# Minibinder design against an Alteromonadaceae isochorismatase family protein

The target was an isochorismatase family protein from Alteromonadaceae.

Target sequence: MLIEHIKPQTTQVLMVDIQQKLFSTMHNNQAMLRRCITLLETAQLFEMPITGVEQYPKGLGETHELLQPYVQRNFTKTAFSAFAEAELVSHLDQIRTDTAKPNLLLLGAESHVCLYQTAIDALAANYQVTIAWDATASRYESDRELAKQQLIAAGCHLLSVEMLVFGWLKDAKHEHFKAVSNLLKAH

Starting binder sequence: SDFSLLDLFDDDDEELRRIFLRFFKDFRDNYDKYVKKHPGLSYKEVFRAFKSFKSQFLLQFRTYVKENQ

The predicted pose of the binder on its target:
């Protein structure tokens, strides 16, 4: 069973900087994209809040077109950490308090830059932080591996998309089991 | 389920994807305008609006595809 605070009822999703120009430079980006779609489609089935953020979209483009349909609210930033953007922080805090969702589930890029700094700041803001690790990417896998070690040490929960979605289902009899199974077959 | 967004995004039908993204853009513009005009909405109210706008866009897209096959 998942740690109690990682369940859909206590979790909100933040997608960090999966923007077209940045995404095209990421290591293993097609596999990462499939993980993102599986995660976000499942989060939508479980009616979880999904927030997006974009780094300087004038330069890096918009959120990837295949992921945009899942984003309920979108924000922009020029800082690397999403938590430097006051309007975004206020939005996440409102969700945390109004719907009792203190766990922040992260996906995005780059694992060692914006995602990393966002996760550290989220911990400092007293969120529980979960990261869908195979829905993250960096230009170089070596940077991503170092970020993984540091994020675990900082107290983040790093899980695969499959660990998350099966943990939310819990049982093959779940009403969403067939839909999620089909997503995983294409995974 | 009946329709999967993942099936659409597997590059099996580039024209279908282009049509979907056109309908999505209309939904996105209308939804974003709604949210901007109602800054006092709670998260739950915003979420309900998102579901409503998205359901309408998906229905319109499916209808268009059936009528133009």
């Amino acid at each position: 069973m998942l740690i109690e605070h990682i369940k859909p009822q206590t979790t909100q999703v933040l997608m960090v900087d999966i923007q077209q120009k940045l995404f095209s430079t990421m290591h293993n980006n097609q596999a990462m994209l499939r993980r993102c779609i599986t995660l976000l489609e499942t989060a939508q089935l479980f009616e979880m809040p999904i927030t997006g953020v974009e780094q300087y979209p004038k330069g890096l483009g918009e959120t990837h077109e295949l992921l945009q349909p899942y984003v309920q609210r979108n924000f922009t930033k020029t800082a690397f950490s999403a938590f430097a953007e006051a309007e975004l922080v206020s939005h996440l805090d409102q969700i945390r308090t109004d719907t009792a969702k203190p766990n922040l589930l992260l996906l995005g890029a780059e694992s060692h830059v914006c995602l990393y700094q966002t996760a550290i700041d989220a911990l400092a803001a007293n969120y529980q932080v979960t990261i869908a690790w195979d829905a993250t990417a960096s230009r170089y896998e070596s940077d991503r591996e170092l970020a993984k070690q540091q994020l675990i040490a900082a107290g983040c929960h790093l899980l695969s998309v499959e660990m998350l979605v099966f943990g939310w289902l819990k049982d093959a009899k779940h009403e969403h089991f067939k839909a999620v199974s089909n997503l995983l077959k294409a995974h | 389920s009946d329709f999967s967004l993942l099936d659409l995004f597997d590059d099996d039908d580039e024209e279908l994807r282009r049509i979907f993204l056109r309908f999505f853009k209309d939904f996105r513009d209308n939804y974003d305008k709604y949210v901007k005009k109602h800054p006092g909405l709670s998260y739950k109210e915003v979420f309900r609006a998102f579901k409503s706008f998205k359901s309408q866009f998906l229905l319109q897209f499916r209808t268009y595809v059936k009528e133009n096959q």

All structures and shifts in binding described here were predicted by computation, and none was measured.

## 1. F20D

Our calculations indicated that F20D strongly disfavored complex formation. In the starting design, F20 on the binder's second helix rested against target P69. With aspartate there, the binder could not be placed reliably on the target. An aromatic ring suits the nonpolar face of a proline, and a short, charged side chain was probably costly to bury in its place. The starting sequence remained the working design.

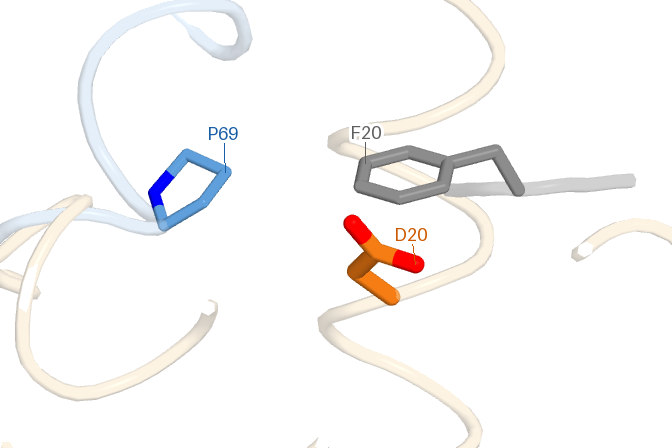
F20D laid onto the earlier design's pose, with the old side chain in gray, the new one in orange and target P69 in blue. In every panel, a dashed line is a polar contact in that particular model; the text follows the consensus of the predictions, so the two can differ.

## 2. L6F

Relative to the working design, L6F seemed to leave predicted binding about the same. L6, on the binder's first helix, lay against target R34, I37, L183 and A186, and phenylalanine met the same residues. This largely nonpolar patch apparently had room for a ring but offered nothing extra for it. The change was not kept.

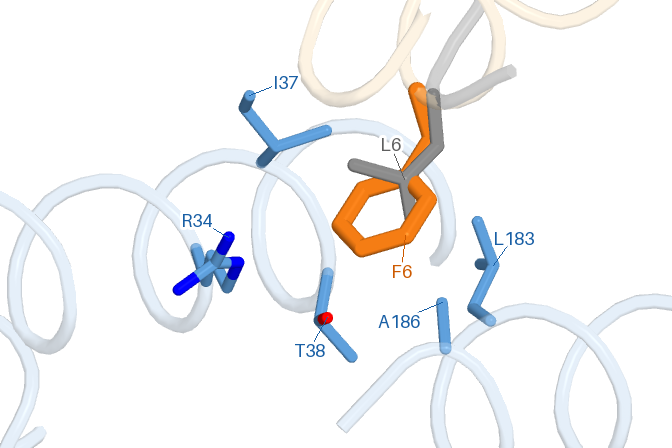
L6F beside target R34, I37, T38, L183 and A186.

## 3. F20Q

With F20Q present, the binder's hold on the target was expected to loosen. The ring that had covered target P69 was gone, and again no dependable bound arrangement emerged. Neutral glutamine cost less than aspartate had, but both losses suggested that the position needed nonpolar surface, beyond simply avoiding a charge. The binder kept F20.

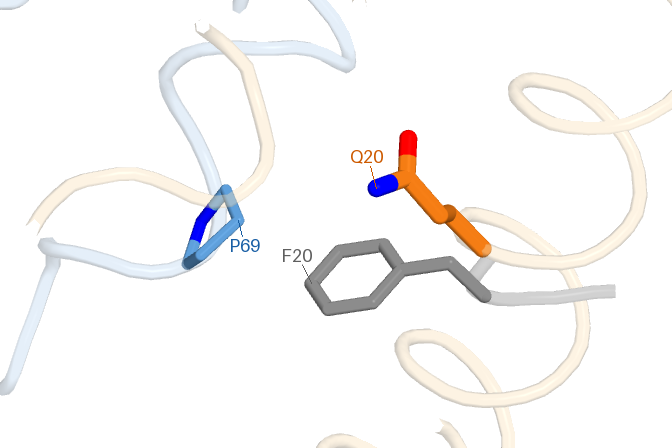
F20Q next to target P69.

## 4. L21K

Scoring L21K suggested essentially unchanged binding. L21, on the binder's second helix, leaned on target E65. Lysine preserved that contact and added a salt bridge to the same glutamate. Ion pairs often repay little more than the cost of stripping water from their charges, which may be why this one brought no clear gain. L21 stayed in the working design.

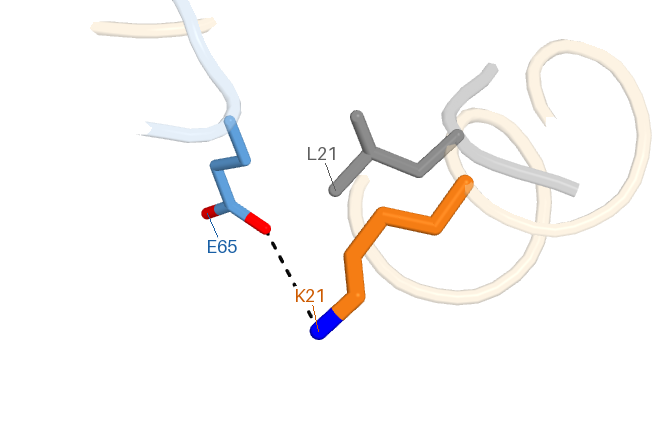
L21K with target E65.

## 5. L21A

The L21A variant was predicted to bind much as before. Alanine made no lasting contact with the target, so the leucine's packing against target E65 was lost. Together with the lysine result, this implied that binder position 21 contributed little despite lying at the interface. The change was set aside.

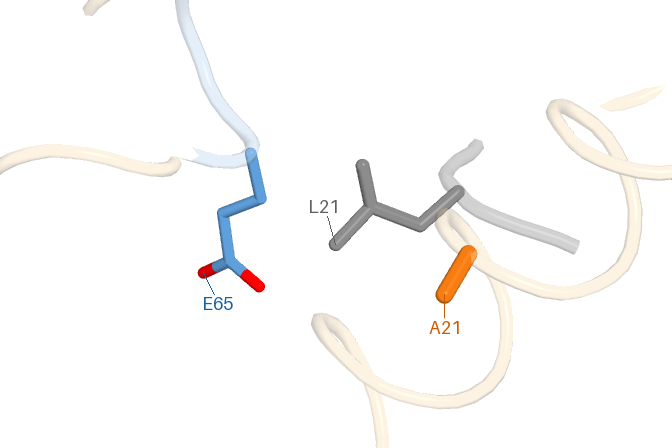
L21A near target E65.

## 6. K44Q

Our calculations indicated that K44Q was roughly neutral toward complex formation. K44, on the binder's third helix, had no persistent partner on the target, and glutamine only grazed target T99. Exchanging one long polar side chain for another at the rim evidently mattered little, and the working design retained K44.

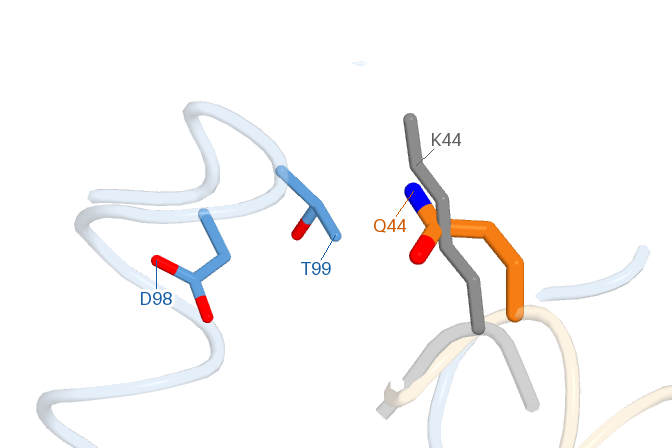
K44Q alongside target D98 and T99.

## 7. F24P

Compared with the working design, F24P appeared in the model to disfavor complex formation severely. F24, in the binder's second helix, had lain against target Q68 and P69, whereas the proline variant had no trustworthy placement. Proline lacks the backbone amide hydrogen that a helix relies on, so it may have distorted the helix that also presents binder F20, R28 and Y31. The change was dropped.

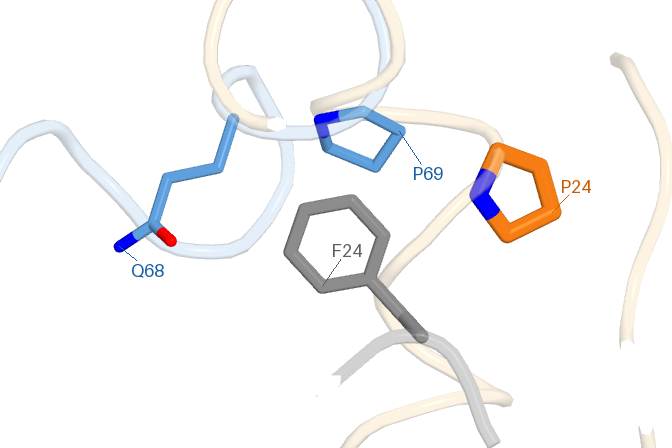
F24P superimposed on the earlier design's pose, with target Q68 and P69.

## 8. F9W

With F9W in place, the binder's grip was expected to stay about the same. F9, on the binder's first helix, touched target L66, and tryptophan extended the contact to target Q30, L33 and R34. The site accommodated the larger ring, but the contacts did not explain why a broader footprint earned nothing. F9 was retained.

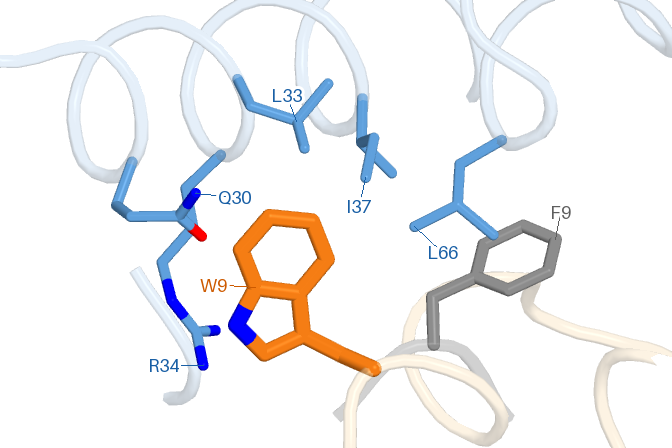
F9W among target Q30, L33, R34, I37 and L66.

## 9. F24N

Scoring F24N suggested better binding to the target. Phenylalanine had packed against target Q68 and P69. Asparagine stayed against P69, while binder R28, one helical turn away, gained a hydrogen bond to the backbone of target Q68. The smaller, polar side chain may have given the arginine room to reach it.

The ring was therefore dispensable, which supported backbone disruption as the reason for the proline result. F24N was carried forward into the working design.

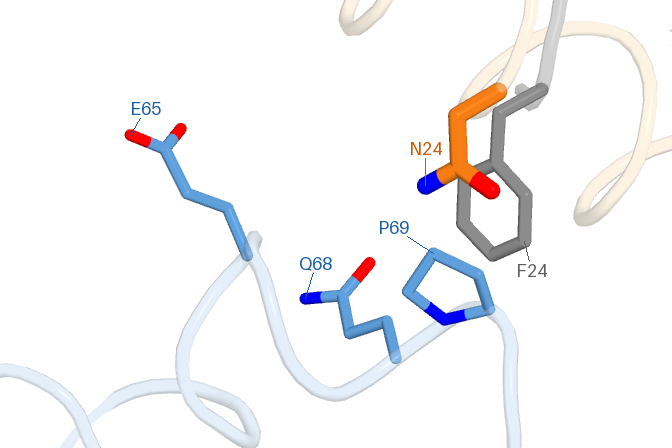
F24N with target E65, Q68 and P69.

## 10. F47V

Once F47V was introduced, the binder was predicted to bind more loosely. F47, on the binder's third helix, lay across target E47 and Q72, but valine only brushed Q72. Elsewhere, a hydrogen bond between the backbone of binder L5 and target E41 disappeared. Glutamate and glutamine have nonpolar stems that a ring can cover, and valine was probably too short to do so. The working design kept F47.

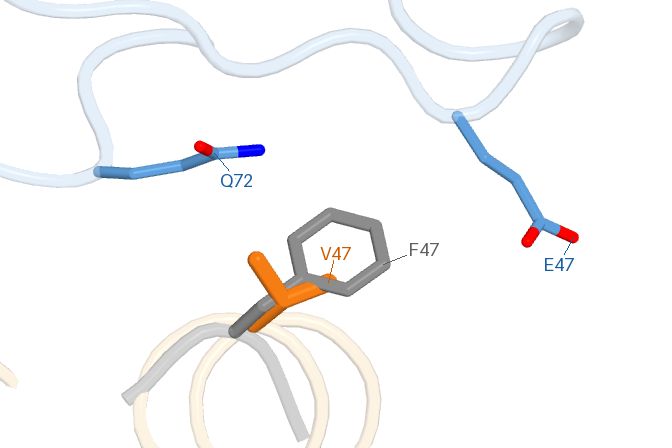
F47V opposite target E47 and Q72.

## 11. L6I

By our calculations, L6I made little difference to complex formation. In the working design, L6 contacted target I37, L183 and A186, of which isoleucine reached only A186. Binder K54 gained packing against target Q44, while binder L5 lost its backbone hydrogen bond to target E41 and its contact with target P69. These shifts may have offset one another, or the lost contacts may have been worth little. The change was not adopted.

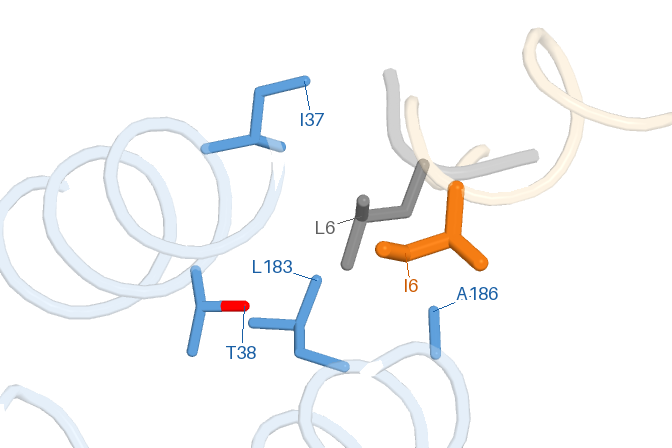
L6I beside target I37, T38, L183 and A186.

## 12. L5I

Relative to the working design, L5I was predicted to favor complex formation. L5, on the binder's first helix, sat against target P69 and Y70 and made a hydrogen bond through its backbone to target E41. Isoleucine gave up that bond, kept the packing and also reached target I37 and L66. Binder K54 picked up contact with target Q44 as well.

Since the two side chains are the same size, shape was the likely cause: branching nearer the backbone seemed to fit this nonpolar surface better. The working design became L5I/F24N.

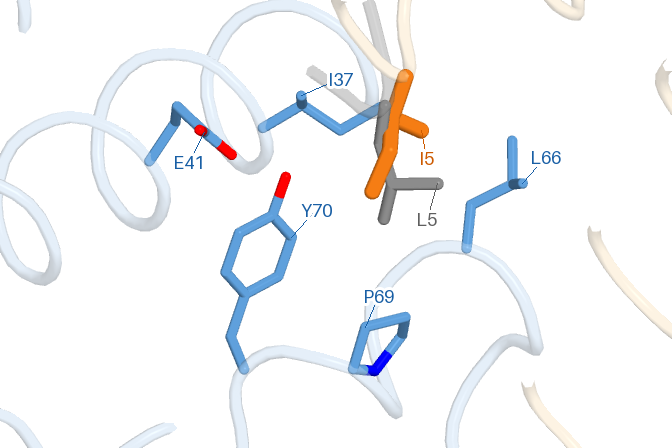
L5I among target I37, E41, L66, P69 and Y70.

## 13. F50L

With F50L present, the binder's modelled hold on the target loosened. F50, on the binder's third helix, spanned target Y70, V71 and Q72, and leucine no longer reached V71. Other contacts went too: binder L6 with target A186, binder N24 with target P69, and the salt bridge from binder K51 to target E47. Nonpolar character alone was apparently insufficient, and the broad ring may have helped to seat the whole binder. F50 stayed.

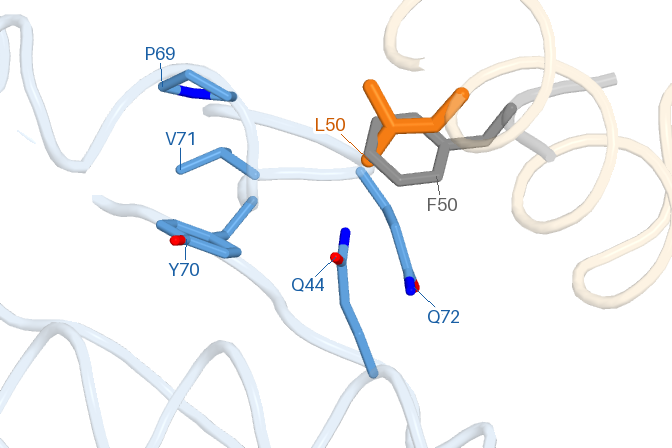
F50L with target Q44, P69, Y70, V71 and Q72.

## 14. R17Y

Scoring R17Y pointed to better predicted binding. R17, on the binder's second helix, had made no stable contact with the target, whereas tyrosine settled against target L66. Binder F57 also came to rest on target P69, while binder N24 lost its packing there.

An aromatic ring is a more natural partner for leucine than a charged arginine is, and it plausibly extended the nonpolar cover that binder I5 and F9 gave target L66. The change was kept, making the working design L5I/R17Y/F24N.

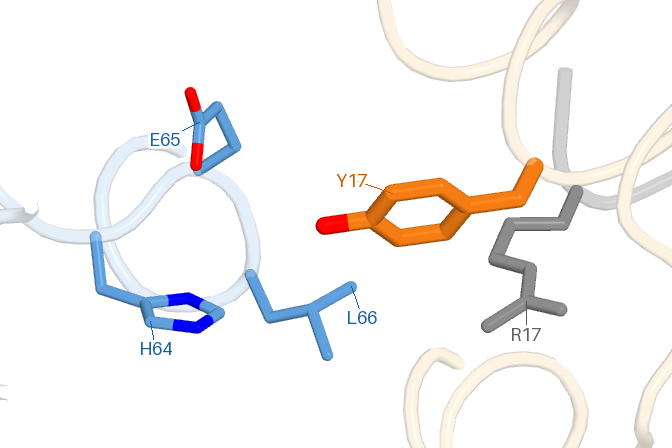
R17Y near target H64, E65 and L66.

## 15. F9L

The F9L variant was expected to bind about as well as the working design. By this stage, binder F9 contacted target Q30, L33, R34, I37 and L66, and leucine preserved all but Q30. Alongside the earlier tryptophan result, this suggested that the site accepted sizeable nonpolar side chains without requiring a ring. The change was not carried forward.

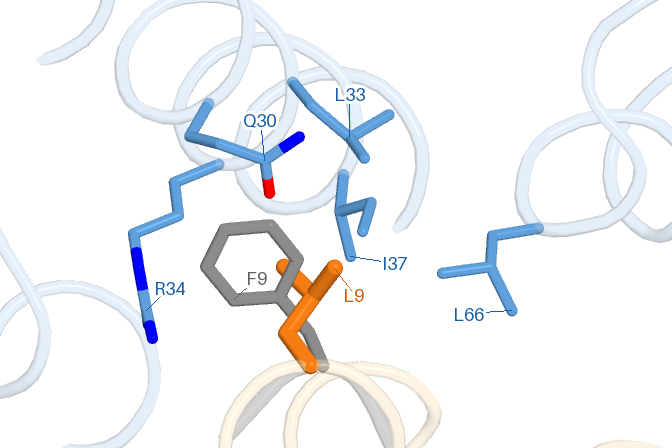
F9L among target Q30, L33, R34, I37 and L66.

## 16. F50S

Our calculations indicated that F50S heavily disfavored complex formation. Serine removed the ring that had stretched over target Y70, V71 and Q72, and the binder's position on the target became uncertain. Leucine had brought a plain loss here and the small, polar serine a large one, consistent with a need for extensive nonpolar surface. The working design kept F50.

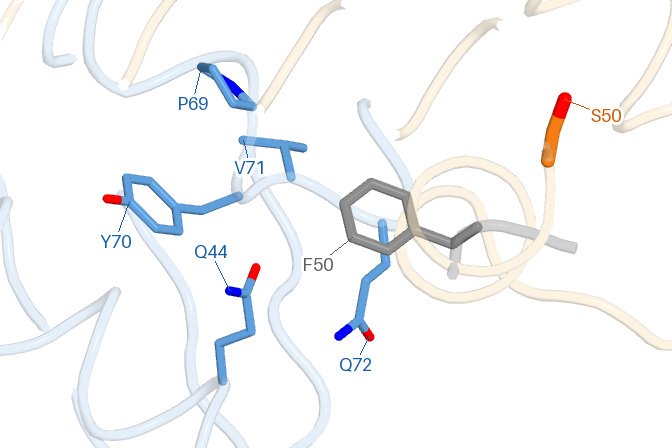
F50S overlaid on the earlier design's pose, with target Q44, P69, Y70, V71 and Q72.

## 17. L6F

Against the updated working design, L6F again seemed to leave predicted binding largely unaffected. Binder L6 now touched target I37 and L183, and phenylalanine added target R34, A186 and H187. Binder N24 regained contact with target P69, but binder I5 came away from target L66, P69 and Y70. The larger ring may have won its contacts at its neighbor's expense. The change was not kept.

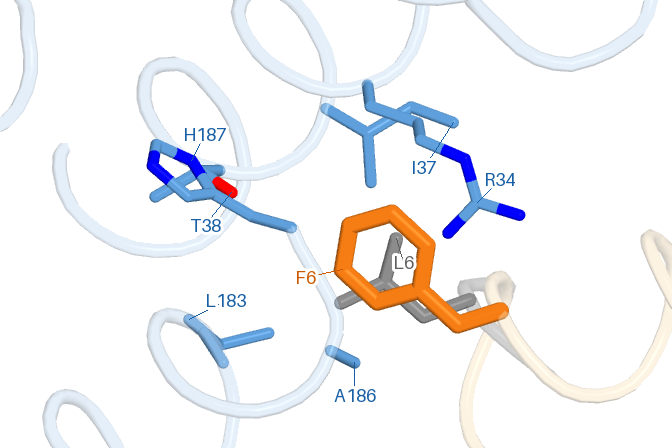
L6F beside target R34, I37, T38, L183, A186 and H187.

## Final design

The best design was L5I/R17Y/F24N, which was predicted to bind far better than the starting sequence. Its interface was modelled with confidence, and in that model binder N24 formed a hydrogen bond to target Q68.

Final binder sequence: SDFSILDLFDDDDEELYRIFLRFNKDFRDNYDKYVKKHPGLSYKEVFRAFKSFKSQFLLQFRTYVKENQ

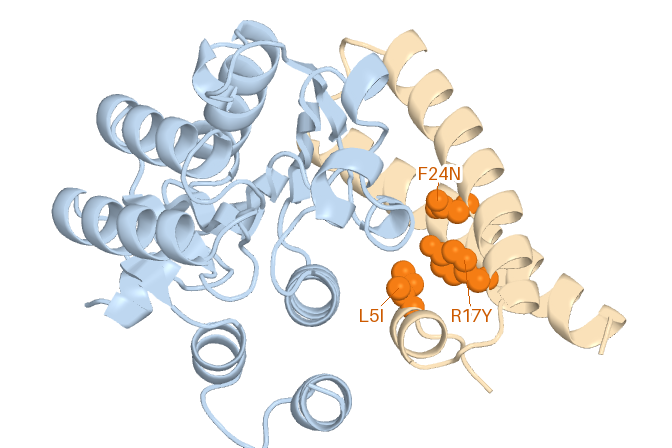
The whole final complex, with the target in pale blue, the binder in pale orange and the side chains changed by L5I/R17Y/F24N as orange spheres.

## What the predictions favored

The predictions favored nonpolar cover along the target stretch from L66 to Q72. Binder F20, F47 and F50 appeared to carry the interface, since every replacement tried for these rings weakened predicted binding. Gains came from isoleucine at binder position 5, reaching target I37 and L66, from tyrosine at 17, also against target L66, and from a compact, polar asparagine at 24, near target Q68.

Binder positions 6 and 9 accepted each of the bulky nonpolar side chains tried, while 21 and 44 were indifferent to their changes. The final model also had salt bridges from binder D10 to target R34 and from binder K51 to target E47, plus hydrogen bonds from binder R28, Y31, Y43 and K54, but no design tested those positions.

The predictions argued against polar side chains at binder position 20, smaller ones at 47 and 50, and proline at 24. Neither extra bulk at 6 or 9 nor an added salt bridge at 21 improved predicted binding.